# A minibinder for a pyridoxamine 5'-phosphate oxidase family protein

Target, from Thermodesulfobacteriota: MLEKMKDIVKSNDLCVLATVSEGKPHCSLMSYISDEAGHEIYLITHKQTKKYANLMENPTVSLLIDTRESEKGHRRVYIKALTVSGEFQTIRDPVKQELIRTKFLKRHPHLMDFLKDPGAEIFCIRIKSFQLLDGVKDAFYETID

Starting binder: GSSREEFLAVAKEIAKYLTDPEDAKRAEELAKEFPPEDPSFVEALKRLVEIIKSLDETDRALLAQNALFALERRLRRR

In silico complex, binder last:
């Protein structure tokens, strides 16, 4: 089950990121990439956003990754929804930053102007645990670390 | 001094792997800028060039393109 959840992370590229500050949640639709192991999720945002301010105050996050696009035209019972619990981390190594930006450009070529913007920041979510909802009734839970 | 010369050399290495001639010209033009305030930036670019050399043709060009973006971002911070 854990490998299936990691495969969902690695095979998708769009998520909803949930961040919190002072008990107030905020949701954002975001493009992402992952590492090869399916342990880390990388995202990009402007530093002047509510989500970035929330992350600096509270690194605990949740992400939703779902298969609604790949199941388009099928019954909704086939949609899988993966909730990812994790922690925000900055990426301090400039070489790692550029490798991640290159992976972003390869997967999301439409984000080229965003990747060039000096006000944009790449960040990491270190995955702690998963919950998979497979259809209506099936729920599965796994922990990393 | 020597950090300006190192920066120019690194930019010329990056330019070798850029597929668009205008991007290669821009990399060399940007390298005429004063060396970065943080010498570790030049060292990071050198490490990046070594990785570029180890990649296949497609990934090499993409990483070189992103190295040019890093040079452009460096100048805009100033």
């Amino acid at each position: 089950m854990l490998e299936k959840m990691k495969d969902i992370v690695k095979s998708n590229d769009l998520c909803v990121l949930a961040t919190v500050s002072e008990g107030k949640p905020h949701c954002s639709l975001m493009s992402y990439i992952s590492d090869e192991a399916g342990h880390e999720i990388y995202l990009i945002t402007h530093k002047q956003t509510k989500k970035y301010a929330n992350l600096m105050e509270n690194p605990t996050v949740s992400l939703l990754i779902d298969t609604r696009e790949s199941e388009k035209g099928h019954r909704r019972v086939y949609i899988k929804a993966l909730t990812v619990s994790g922690e925000f981390q900055t990426i301090r190594d400039p070489v790692k930053q550029e490798l991640i930006r290159t992976k972003f450009l390869k997967r999301h070529p439409h984000l080229m102007d965003f990747l060039k913007d000096p006000g944009a920041e790449i960040f990491c979510i270190r995955i702690k645990s998963f919950q998979l909802l497979d259809g209506v009734k099936d729920a599965f839970y796994e922990t990393i670390d | 001094g020597s950090s300006r010369e190192e920066f120019l050399a690194v930019a010329k290495e990056i330019a070798k792997y850029l597929t668009d001639p205008e991007d290669a010209k821009r990399a060399e033009e940007l390298a005429k800028e004063f060396p970065p305030e943080d010498p570790s930036f030049v060292e990071a670019l050198k490490r990046l060039v070594e990785i570029i050399k180890s990649l296949d043709e497609t990934d090499r060009a993409l990483l070189a393109q992103n190295a040019l973006f890093a040079l452009e971002r460096r100048l805009r911070r100033r």

All structures and outcomes here were predicted by computer rather than measured, and real binding may differ.

## The far end of binder helix 4

F69W made predicted binding stronger. The binder's F69 had rested against target M112 and K116, and tryptophan kept both while also reaching L105. Its broader ring probably covered this largely nonpolar patch more fully. This variant became the current lead.

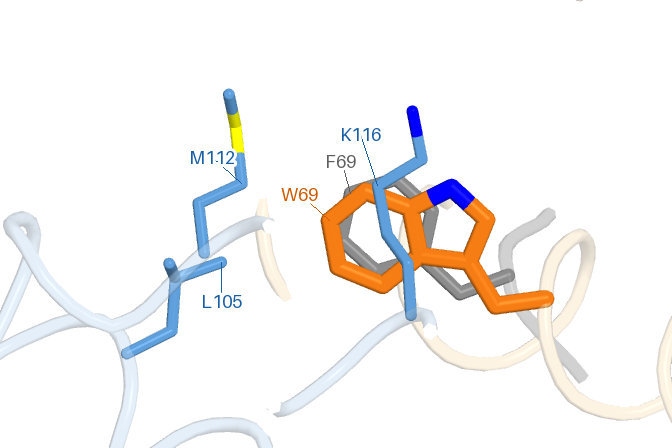
F69W beside target L105, M112 and K116, with the old side chain gray, the new one orange and the target's residues blue. Here and below, any dashes link polar atoms that lie close in one sampled model; the text counts only contacts that most of the models share.

The R73D form of the binder was predicted to grip the target far less tightly, and it was dropped. The binder's R73 had formed a salt bridge with target E98 and touched P118, despite lying near the positive R101. With aspartate, no reliable bound arrangement emerged, plausibly because a short acid replaced attraction to E98 with repulsion.

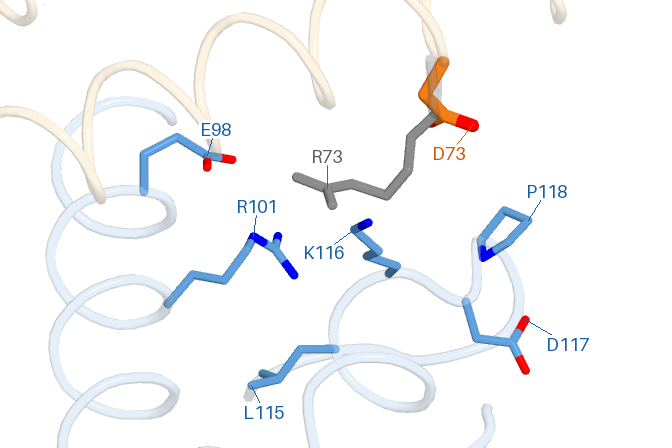
R73D near target E98, R101 and P118.

## Helices 3 and 4 and a neighboring loop

With A44M/N66V present, the binder's modelled hold tightened. In helix 3, methionine extended alanine's contact with target P94 to V95. In helix 4, valine gave up asparagine's hydrogen bond to target T102 but lay against E98, R101 and T102. Both changes added nonpolar surface, which may explain the gain, though neither could be credited alone. Both entered the current lead.

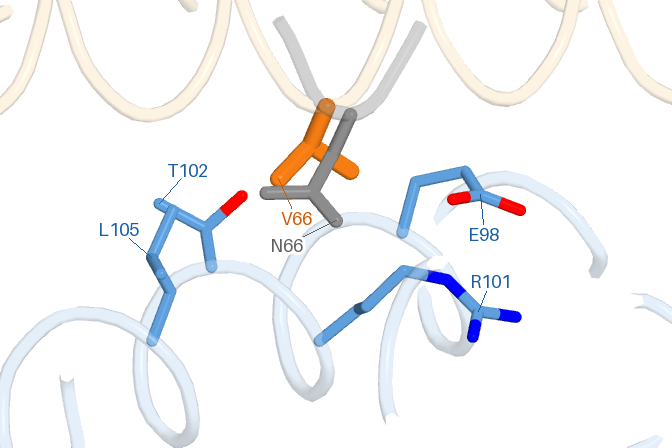
N66V among target E98, R101, T102 and L105.

Once the binder acquired L45Q/V66P, the computed complex was much less stable, and the pair was discarded. Binder position 45 made no lasting target contact in either form. Proline touched the same target residues as valine, although binder W69 shifted from L105 to R101. Proline lacks the backbone NH a helix needs and may have strained helix 4, while glutamine may have disturbed the binder's own packing.

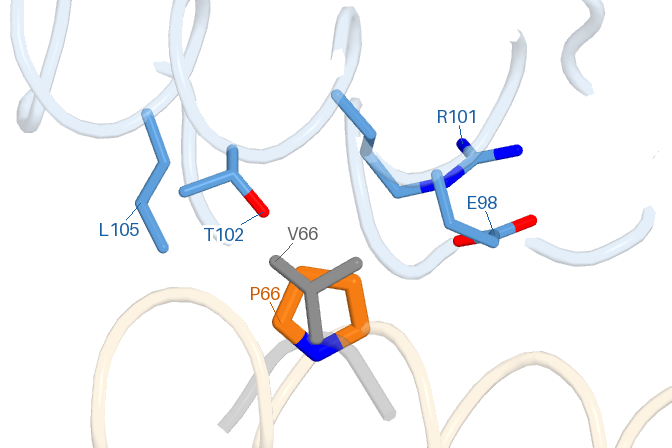
V66P beside target E98, R101 and T102.

After E37D/V42A, the predicted complex stayed about as strong as before. Neither binder position, 37 in a loop or 42 in helix 3, engaged the target before or after, which probably explained the tolerance. The current lead was unchanged.

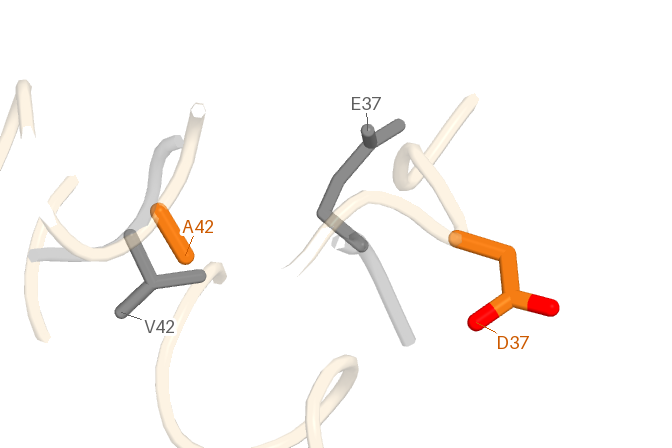
E37D and V42A, with no target residue near enough to draw.

## The face opposite target L99 and T102

I51E/L63A strengthened predicted binding. Glutamate at binder position 51 still touched target L99, as isoleucine had. Alanine at 63 kept leucine's contact with T102 but let go of L99, which binder L48 now reached. Less bulk may have let the helices settle differently, but the contacts offered no clear explanation. The pair was carried into the current lead.

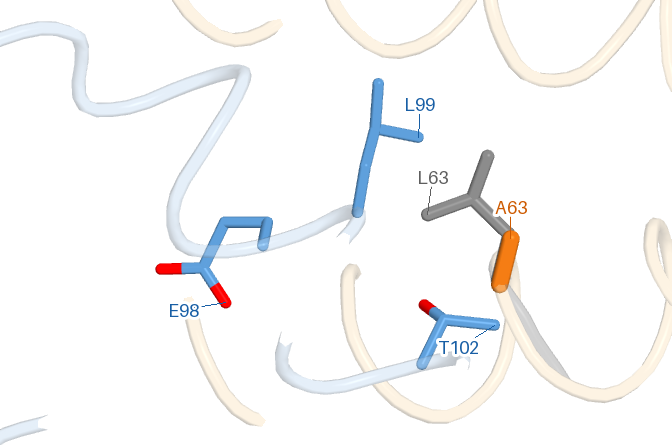
L63A opposite target E98, L99 and T102.

The A63Y/W69F form was expected to grip far less tightly and was set aside. Binder A63 had sat against target T102, and W69 against L105, M112, L115 and K116, but this variant could not be placed with confidence. Because the starting binder had docked with F69, crowding by tyrosine was the likelier cause, perhaps compounded by losing the larger ring at 69.

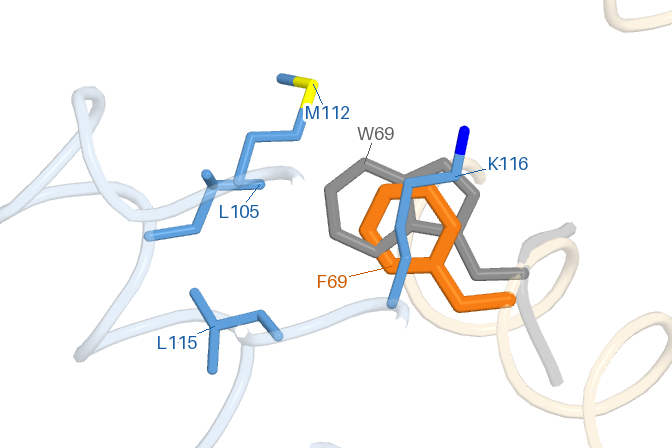
W69F beside target L105, M112, L115 and K116.

With A63L/R78Q in place, the modelled hold remained about the same, and neither change was kept. The restored leucine regained target L99, while binder L48 lost it and binder M44 lost V95. Position 78, at the binder's tip, stayed out of the interface. The near tie suggested that alanine at 63 had not by itself driven the earlier gain.

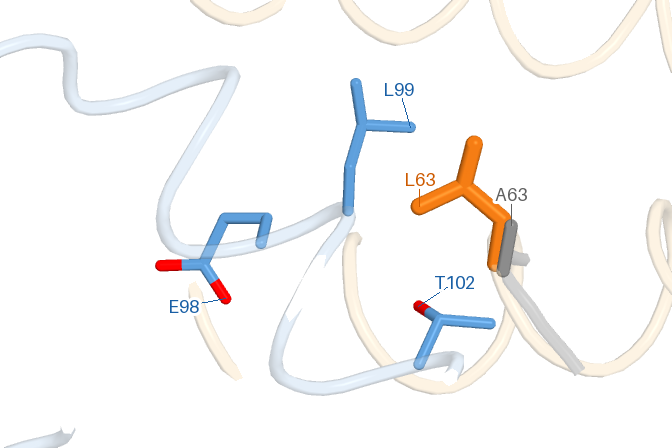
A63L facing target E98, L99 and T102.

## An early loop and the two contact helices

When the binder acquired T19P, the computed complex was about as stable as before. Neither residue at this binder loop position had a steady target contact, and loops often accommodate proline. The change was not adopted.

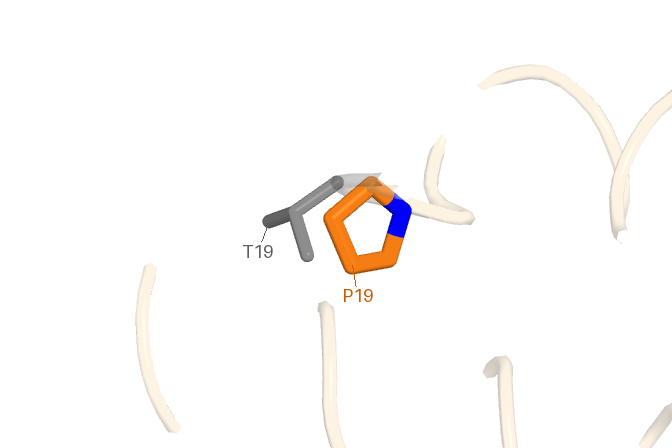
T19P, with no target residue within drawing range.

Owing to M44Y/A63L, the predicted complex weakened, so the current lead stood. Tyrosine kept methionine's contacts with target P94 and V95 and added a hydrogen bond to E98, while leucine reached E98 and L99 as well as T102. Since A63L had been tolerated before, suspicion fell on the rigid aromatic ring at 44. Extra contacts did not guarantee a better design.

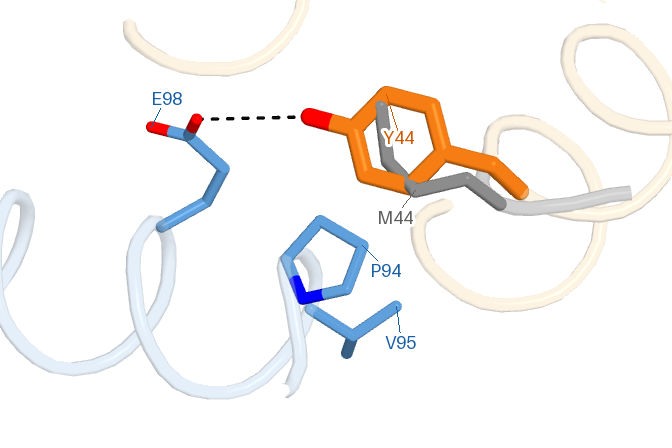
M44Y next to target P94, V95 and E98.

L62R/R73D made predicted binding far weaker and was rejected. Binder L62 had lain against target L105 and K106, and R73 had paired with E98. Neither replacement held a steady contact, and the binder docked differently. R73D had already been damaging alone, so any added cost of putting arginine near the positive K106 remained uncertain.

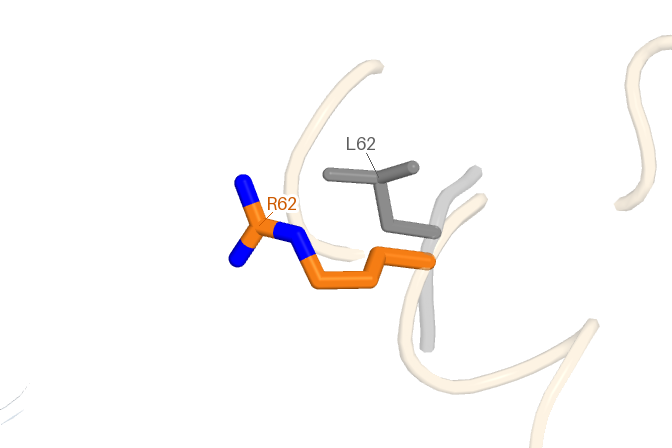
L62R, with the old binder overlaid on the new pose and no target residue close enough to draw.

The M44F/R47F form was predicted to grip much less tightly and went no further. Binder M44 had covered target P94 and V95, while R47 had touched V95 and formed a salt bridge with D93. No dependable complex emerged with the phenylalanines. Losing the charge pair, crowding this end of helix 3, or both could have been responsible.

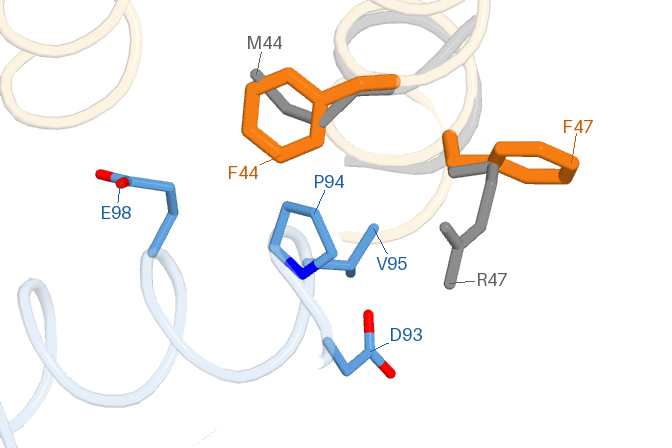
M44F and R47F near target D93, P94, V95 and E98.

## Helix 4 and the approach to it

With D59F/V66L present, the modelled hold loosened sharply, and the pair was abandoned. The binder moved to a different pose, in which F59 met target L105, P109 and M112 instead of pairing with K106 as aspartate had. L66 only grazed E98, where valine had nestled among E98, R101 and T102. The lost salt bridge and the longer side chain at 66 were both plausible causes.

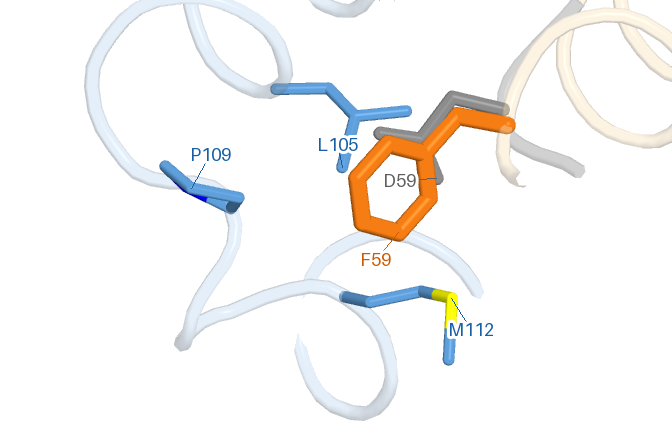
D59F near target L105, P109 and M112, with the old binder overlaid on the new pose.

With D56P introduced, the complex was expected to be about as stable as before. This binder position, in the loop before helix 4, had no persistent target contact with either side chain. The current lead retained aspartate.

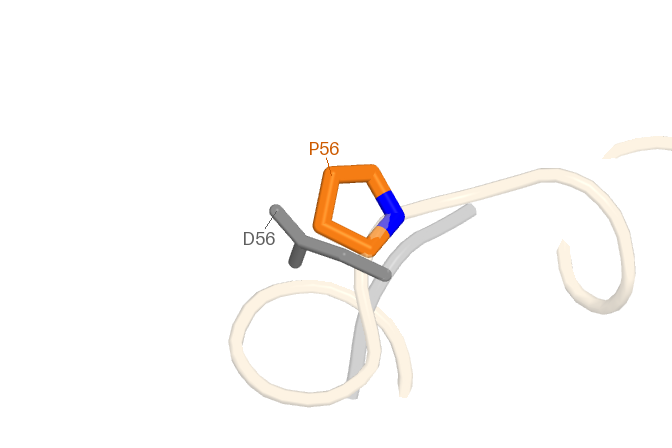
D56P, with no target residue nearby to draw.

Owing to E51P/D59E, the computed complex weakened greatly, and neither change was retained. Binder P51 still touched target L99, and E59 preserved the salt bridge to K106, so the contacts did not account for the loss. Proline may have distorted helix 3, although a cost from the longer acid could not be excluded.

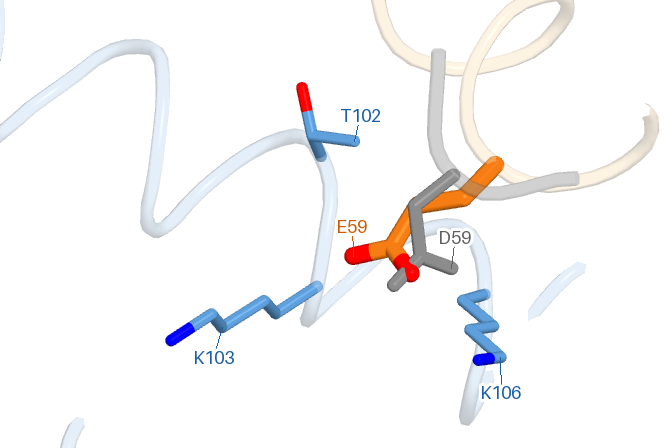
D59E near target T102, K103 and K106.

L62F/V66N made predicted binding weaker and was not kept. Phenylalanine met target L105 and K106, as leucine had. Asparagine hydrogen-bonded to E98 and its backbone and still touched R101, but lost valine's contact with T102. Those bonds may not have repaid the cost of removing water from a polar group, though the ring at 62 could also have contributed.

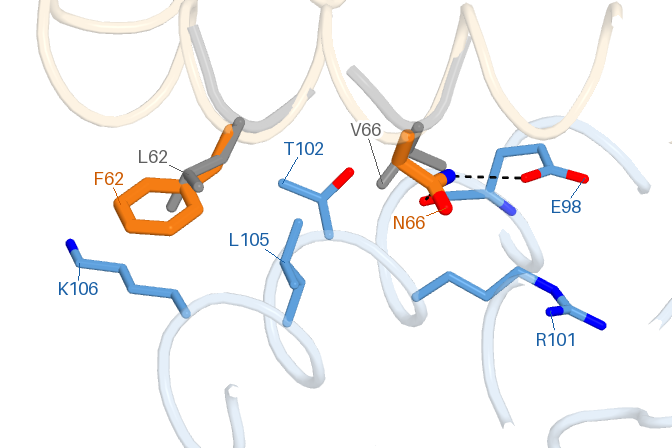
V66N and L62F beside target E98, R101, T102, L105 and K106.

The A63L/R73M form was expected to grip less tightly, leaving the current lead in place. Leucine again added a contact with target L99, and methionine kept arginine's contact with P118 but could not form the salt bridge to E98. As A63L had been tolerated earlier, the missing charge pair was the likelier cause, in keeping with the steeper loss from R73D.

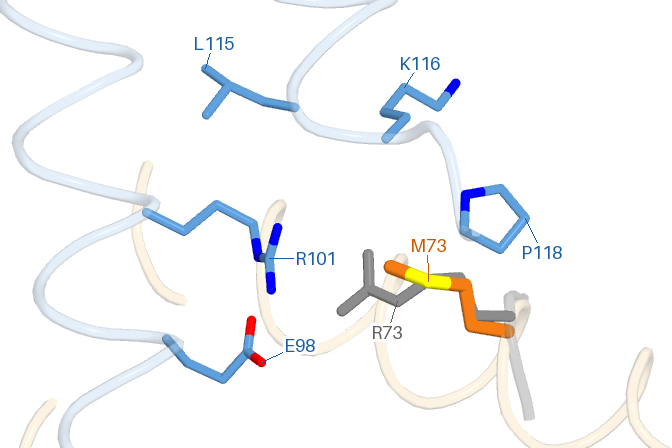
R73M near target E98, R101 and P118.

## The whole interface

The best design carried A44M/I51E/L63A/N66V/F69W. It was predicted to bind far better than the starting binder, with a confidently modelled interface.

Final binder: GSSREEFLAVAKEIAKYLTDPEDAKRAEELAKEFPPEDPSFVEMLKRLVEEIKSLDETDRALAAQVALWALERRLRRR

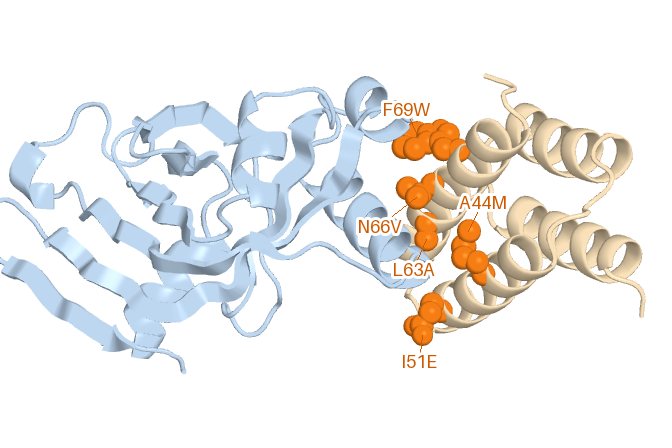
The final complex, with the target pale blue, the binder pale orange and side chains that differ from the start as orange spheres.

The predictions favored nonpolar side chains of suitable size along binder helices 3 and 4: methionine at 44 against target P94 and V95, leucine at 48 by E98 and L99, leucine at 62 by L105 and K106, compact valine at 66 by T102, and tryptophan at 69 across L105, M112, L115 and K116. Position 63 accepted alanine or leucine, and glutamate served at 51.

The favored designs also kept salt bridges from binder R47, D59 and R73 to target D93, K106 and E98, respectively, with the clearest evidence for R73. The predictions argued against an acid at 73 and, less certainly because the changes came in pairs, against losing the other charges, placing aromatic rings at 44 or 63, or putting proline within either helix. Loop changes away from the target made little predicted difference.